# Replacements in a nanobody against a NUDIX domain-containing protein

The target was a NUDIX domain-containing protein from Halocatena marina.

Target sequence: MGKNACPTCTVHIFHVPCPCAGVAVRKEATVLLIQRASPPYQGTWALPGGVIEYGESPDEAATRELREESNLTVSPTDLTLTSTRGWNDEVDDPYDVSTVRVCFGVSRVQTTGEPKAGADVQAVRFWSPKKSKRSYNRVS

Starting nanobody, numbered sequentially: EVQLVESGGGVVQPGGSLRLSCVASRIDVSDLMLAWYRQTPGNQRDWLATIDSSGSTEYADSVKGRFTVSRDNAKNTVYLQMNSLRPEDTALYYCRDEIAGYWGQGTLVTVSS

Co-folded model of the target and the binder:
């Protein structure tokens, strides 16, 4: 109960993984990916998504990131939870980064707007990734 | 777990051509979204081209019109055909499973002027 508390201010200090949320927008057998515009990993394709901000639920973060990165709008209540996963975020990153990723799915027809790359994104495109059970756990 | 092996690198004169191969094992290459990257010393890996499971492709502006990605399912191989090579194309070339994040070992291409 106070084991991780600051001795002066009594604030609890915790070592936690970085919380991230993303969303797979599906159009038939394709999924919307965004292409990163900036280092690190510039040019890499990933699901729309990012860090869950203070005070956000995962579904709110996923819809916010979707709009910011791809110009698509969807209600958080229309998202379906598809997976949760804890792992390092990048195989090539020399830093040990621990993340928790909450991934959602939604159909393109439930979204509004036309796909358009956001400020930190250089392209958006529907791709036909592997159709097997491999999860999309790379978020921007 | 996917394993990827690049080959076909070598030394070529400016204006020449090379074809790189990326052979997949433990998975059908037709089930992959696979991309080519290149890296020069001291720099991050730059994306060049992607081919998805349906055969759809996209290219970086720096190589569009000169490089072509293709797939041969019978050989479980993705190719990068590089034409009109320039000294600035000298690099270590990698293929990558874009979804899983796995890289091949790389194959060196040198364009000597």
């Amino acid at each position: 109960m106070g084991k991780n508390a600051c001795p002066t201010c009594t604030v609890h200090i915790f070592h936690v993984p970085c919380p991230c949320a993303g969303v797979a927008v599906r159009k038939e057998a394709t999924v919307l990916l965004i292409q990163r515009a900036s280092p690190p990993y510039q040019g890499t394709w990933a699901l729309p998504g990012g860090v869950i901000e203070y005070g956000e639920s995962p579904d709110e973060a996923a819809t916010r990131e979707l709009r910011e990165e791809s110009n698509l709008t969807v209600s958080p209540t229309d998202l379906t939870l598809t997976s949760t996963r804890g792992w390092n975020d990048e195989v090539d990153d020399p830093y040990d980064v621990s993340t928790v990723r909450v991934c959602f799915g939604v159909s393109r027809v439930q979204t509004t707007g036309e796909p358009k790359a956001g400020a930190d994104v250089q392209a958006v495109r529907f791709w036909s990734p592997k159709k097997s059970k491999r999860s999309y756990n790379r978020v921007s | 777990e996917v394993q990827l092996v690049e080959s076909g690198g070598g030394v070529v004169q400016p204006g020449g051509s090379l074809r790189l191969s990326c052979v997949a094992s433990r998975i059908d290459v037709s089930d992959l979204m696979l991309a080519w990257y290149r890296q020069t010393p001291g720099n991050q890996r730059d994306w060049l081209a992607t081919i998805d499971s349906s055969g759809s492709t996209e290219y970086a502006d720096s190589v569009k019109g000169r490089f072509t990605v293709s797939r041969d399912n019978a050989k479980n191989t993705v190719y990068l055909q590089m034409n009109s090579l320039r000294p600035e194309d000298t690099a270590l070339y990698y293929c990558r499973d874009e979804i899983a994040g796995y890289w091949g070992q790389g194959t060196l291409v040198t364009v000597s002027s």

Every structure and binding effect described here was predicted by computation, not measured.

## S53H and G101L

The nanobody's S53, in CDR2, hydrogen-bonded to the backbone of target S128 and P129, while G101 in CDR3 had no steady partner. This variant was expected to be a much weaker binder than the starting design, which remained the template. It could not be placed reliably, perhaps because histidine crowded a close approach between the backbones.

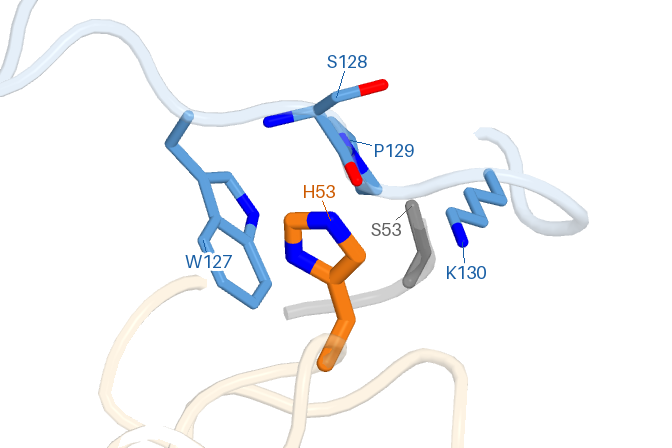
S53H near target S128 and P129, with the old side chain gray, the new one orange and target residues blue. The close-ups each come from a single predicted structure, whose polar contacts are dashed; some don't hold up in repeat predictions, and the text doesn't count them.

## M33I and S56E

M33 in CDR1 rested against target L33, W45 and W127, and S56 in CDR2 grazed target R125 and W127. The pair was predicted to diminish binding. No dependable pose emerged; branched isoleucine may have fitted the hydrophobic patch less well than the longer, flexible methionine.

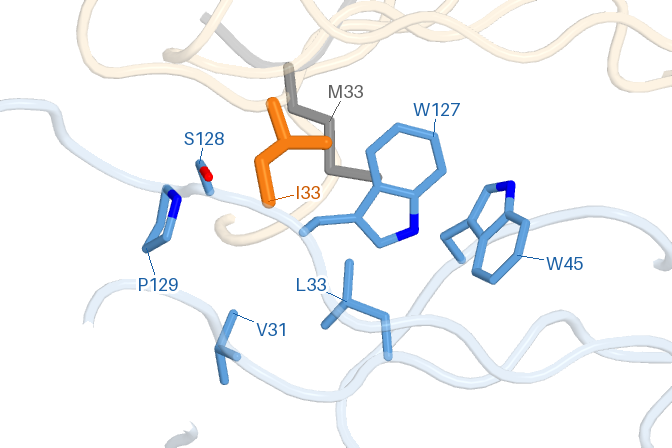
M33I beside target L33, W45 and W127.

## L32W, S54H and T57W

L32 in CDR1 and S54 in CDR2 brushed target R134 and S128, respectively, while the backbone of T57 hydrogen-bonded to target R125. The modelled interface deteriorated sharply. The variant had no settled position to explain why, though all three replacements added bulk.

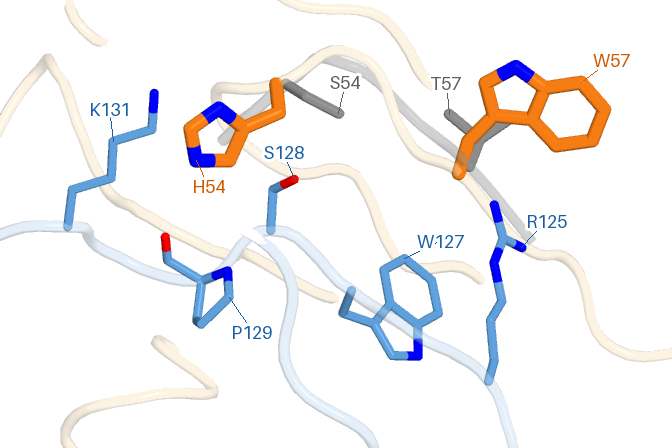
T57W and S54H laid onto the template's pose, near target R125, W127 and S128.

## E58A and I99D

E58 in CDR2 formed a salt bridge with target R125 and lay against target W127. I99 in CDR3 packed against target P129 and Y136. By the model, this variant was far more likely to bind, and it became the template.

A58 kept the contact with target W127, D99 met target K130 and Y136, and the nanobody's framework Y37 gained contact with target T44. The salt bridge was evidently dispensable. Aspartate may have suited the nearby lysine, but neither replacement was tested alone.

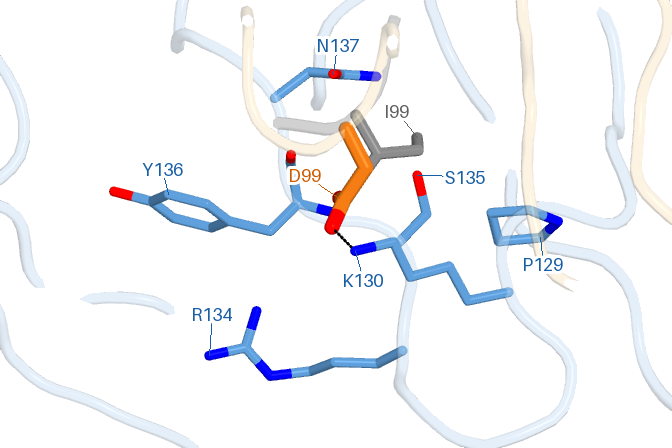
I99D among target P129, K130 and Y136.

## D31N, D99L and A100D

D31 in CDR1 skimmed target P129, K130 and K131. In CDR3, D99 lay against target K130 and Y136, and A100 had no lasting contact. Together the replacements were predicted to boost binding, and all were carried forward.

L99 packed against target P129 and Y136, N31 remained peripheral, and D100 just reached target N137 and R138. The nanobody's E98 gained contact with target W45. Its S53 shifted from target K131 to K130 and lost the hydrogen bond to target P129. Nonpolar packing by leucine, or an acid near target R138, could have contributed.

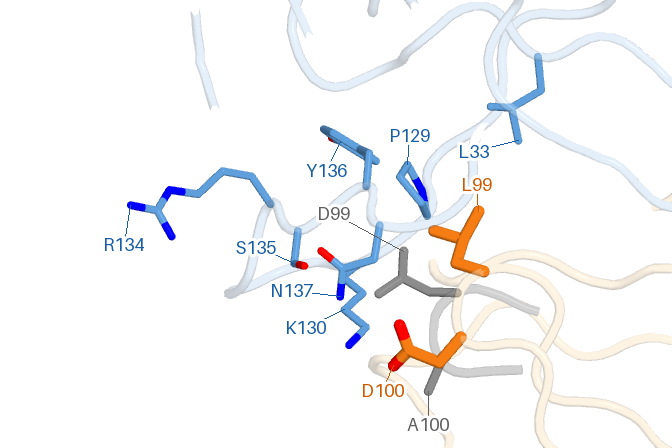
D99L and A100D near target P129, K130, Y136 and N137.

## T50S and S53D

In CDR2, T50 sat against target W127, while S53 hydrogen-bonded to the backbone of target S128 and touched target K130. The combination was predicted to be strongly deleterious, and left the pose uncertain. Losing threonine's methyl group or burying a carboxylate against the target backbone could each have been costly.

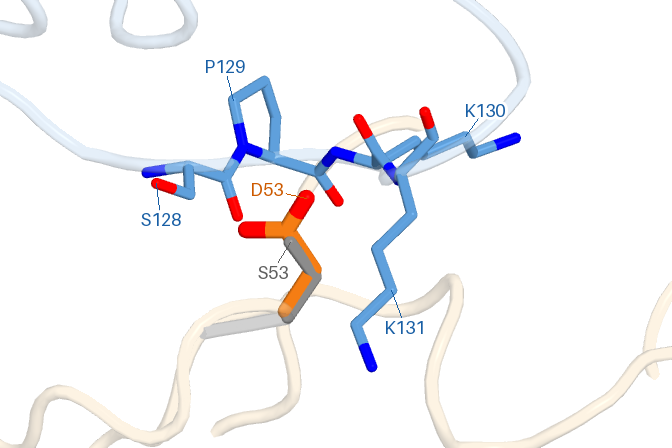
S53D superimposed on the template's pose, beside target S128, P129 and K130.

## A58E and D100A

These replacements restored two starting residues. A58 had contacted target W127, and D100 had lightly touched target N137 and R138. The variant was expected to be a much weaker binder.

E58 regained its salt bridge with target R125 and still met target W127, while A100 grazed target W87. An exposed salt bridge may not repay the cost of stripping water from its charges, although removing the acid at nanobody position 100 could also explain the loss.

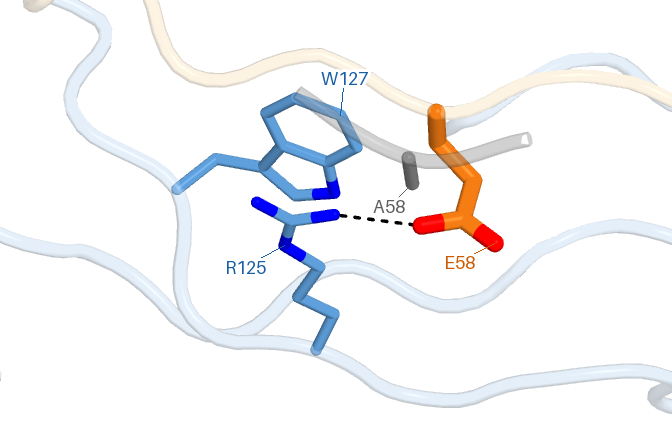
A58E next to target R125 and W127.

## T50I, D52F and D100G

T50 and D52 in CDR2 both leaned on target W127, and D52 also hydrogen-bonded to the backbone of target S128. D100 skimmed target N137 and R138. By the model, binding became far less likely. No reliable arrangement was found, possibly because phenylalanine added bulk and could not supply aspartate's hydrogen bond.

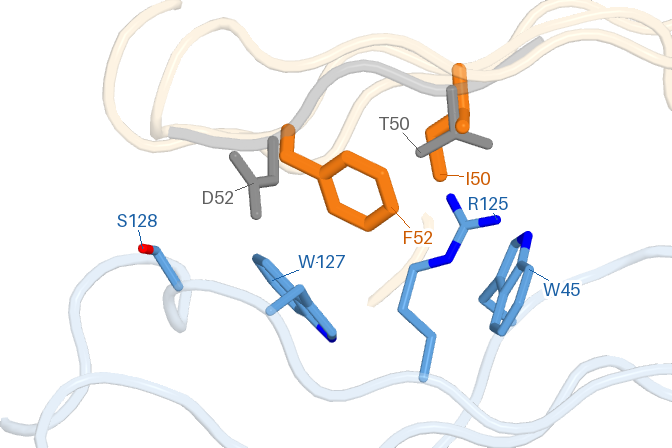
D52F and T50I near target W45, W127 and S128.

## S56T, A58R and L99K

S56 lay at the fringe of target R125 and W127, A58 touched that tryptophan, and L99 contacted target P129 and Y136. These replacements were predicted to diminish binding greatly. The pose was unresolved, but new positive charges near target R125 and K130 may have been repelled.

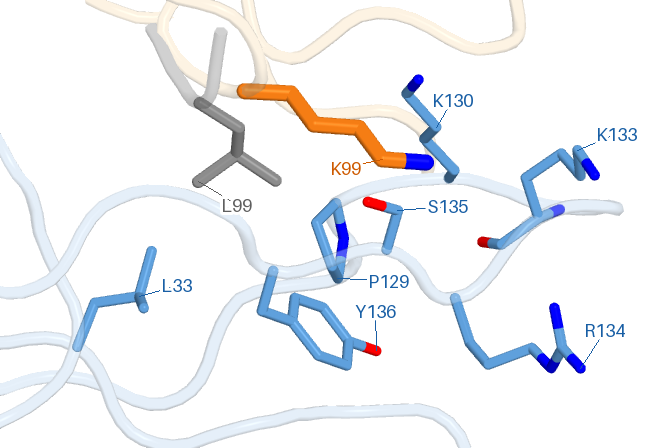
L99K laid onto the template's pose, near target P129, K130 and Y136.

## T50V, D52Y and L99A

T50 and D52 adjoined target W127, with D52 bonded to the backbone of target S128, and L99 rested on target P129 and Y136. The modelled interface deteriorated severely, leaving no trustworthy pose. An aromatic ring at nanobody position 52 was again a plausible cause, as was reduced packing by alanine.

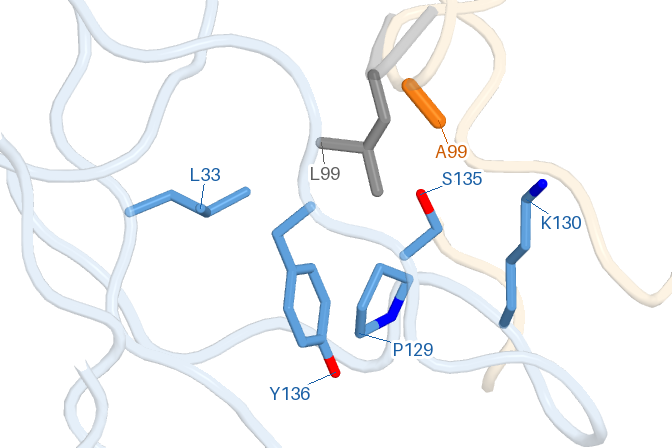
L99A overlaid on the template's pose, beside target P129 and Y136.

## N31E and D100Y

Both original residues made only glancing contacts, N31 with target P129, K130 and K131, and D100 with target N137 and R138. The variant was expected to be a weaker binder.

E31 packed against target K130 and Y100 hydrogen-bonded to it, but the nanobody's E98 lost contact with target W45. That loss, or the missing charge of D100, may have outweighed the new interactions.

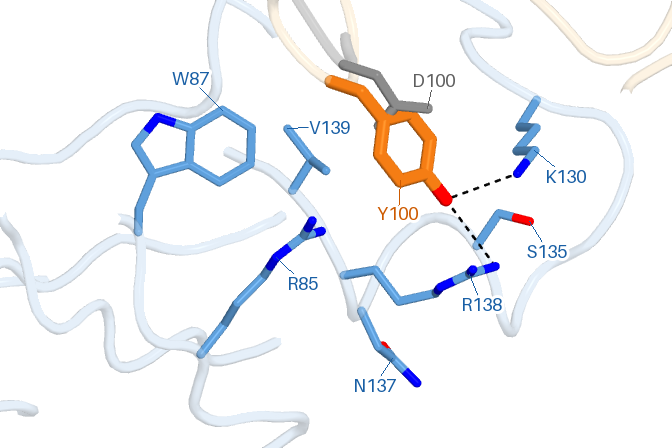
D100Y among target K130, N137 and R138.

## T50F and S56N

T50 packed against target W127, and S56 only brushed target R125 and W127. The pair was predicted to be highly deleterious. The nanobody found no clear placement, and a phenyl ring may have been too large for the space beside the tryptophan.

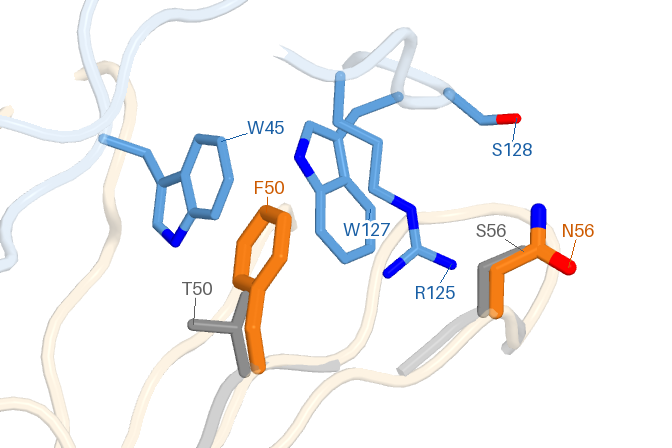
T50F and S56N near target W45, R125 and W127.

## D100E and G101I

In CDR3, D100 grazed target N137 and R138, and G101 grazed target V91 and R138. By the model, this variant was less likely to bind.

E100 formed a salt bridge with target R134 and hydrogen bonds to target N137 and, through its own backbone, target R138. I101 lightly touched target D89 and R138. These richer contacts did not explain the decline.

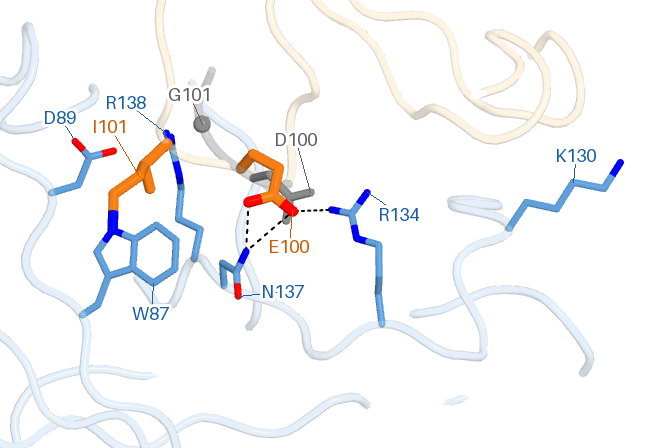
D100E and G101I near target D89, R134, N137 and R138.

## L32I, D52F and T57R

L32 just reached target P129, D52 engaged target W127 and S128, and the backbone of T57 bonded to target R125. The replacements were predicted to diminish binding sharply. With no credible pose, the cause was uncertain, but losing aspartate's hydrogen bond and placing arginine near target R125 were both candidates.

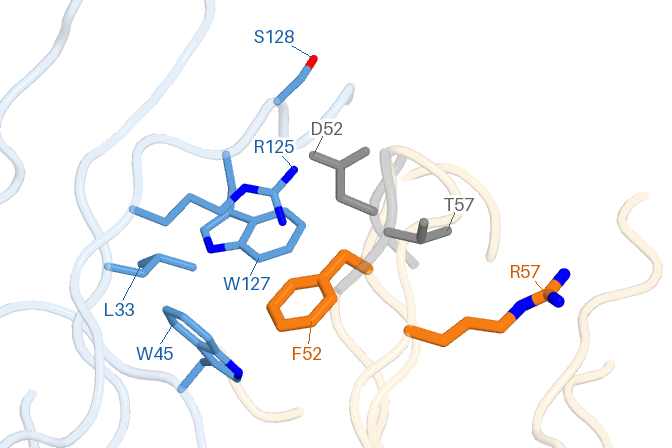
D52F and T57R beside target R125, W127 and S128.

## M33F, T50Q and Y102D

M33 nestled among target L33, W45, W127 and P129, and T50 adjoined target W127. Y102 in CDR3 had no consistent partner. This variant was expected to be a far weaker binder. Its position was ill defined, perhaps because a rigid ring and a longer polar side chain fitted the hydrophobic patch poorly.

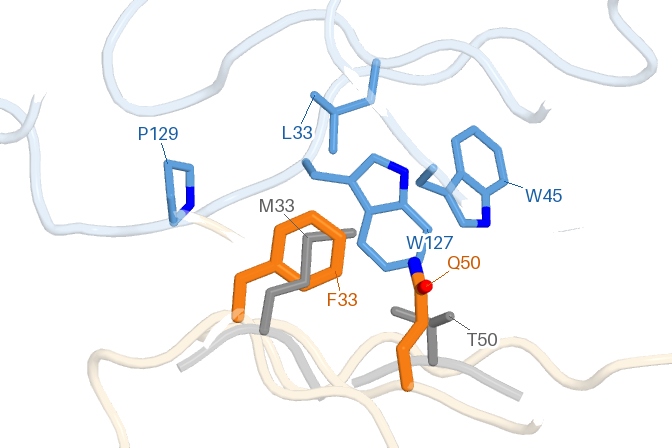
M33F and T50Q by target L33, W45, W127 and P129.

## E98N and L99D

In CDR3, E98 lay against target W45, and L99 against target P129 and Y136. The modelled interface improved, and both replacements were kept.

N98 still touched target W45 and now hydrogen-bonded to its backbone. D99 packed against target K130 and Y136, bonding to the lysine's backbone and to the tyrosine. The backbones of both new residues bonded to target R138. Elsewhere, the nanobody's Y37 exchanged packing on target T44 for hydrogen bonds to target Q42 and T44, its T50 reached target W45, and its S53 left target K130.

Aspartate had earlier given way to leucine in a variant that also improved, so its value probably depended on its neighbours. With N98 and D100 on either side, it may have helped the loop settle into a polar network.

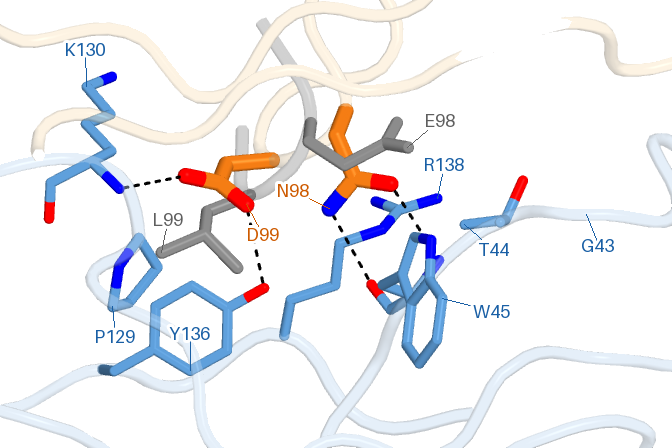
L99D and E98N among target W45, K130, Y136 and R138.

## The design with D31N, E58A, E98N, I99D and A100D

The last variant was the best overall. It had a confidently modelled interface and was expected to be a much stronger binder than the starting nanobody.

Final sequence: EVQLVESGGGVVQPGGSLRLSCVASRIDVSNLMLAWYRQTPGNQRDWLATIDSSGSTAYADSVKGRFTVSRDNAKNTVYLQMNSLRPEDTALYYCRDNDDGYWGQGTLVTVSS

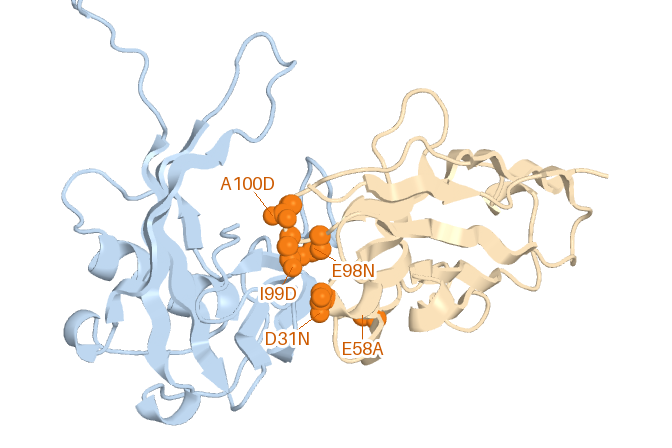
The whole final complex, with the target pale blue, the nanobody pale orange and side chains that differ from the start as orange spheres.

## What the predictions favored

The predictions favored flexible methionine at nanobody position 33 and compact threonine at 50, against the patch around target W45 and W127. Small polar D52 and S53 held the backbone of target S128. Every variant altering one of these four fared worse, though always with other replacements present. The nanobody's framework also took part, with Y37 bonding to target T44 and W47 resting on target Q35 and G43.

The preferred combination had alanine at nanobody position 58 and a polar, acidic CDR3 stretch of N98, D99 and D100 facing target W45, K130, Y136 and R138. In that setting, D100 formed a salt bridge with target K130, and the nanobody's N31 made a backbone hydrogen bond to target K131. Leucine was also accommodated at nanobody position 99.

The predictions disfavored variants that put bulky residues into CDR2, added positive charge near this basic surface, or replaced D100. An extra salt bridge or hydrogen bond was not in itself a sign of stronger predicted binding.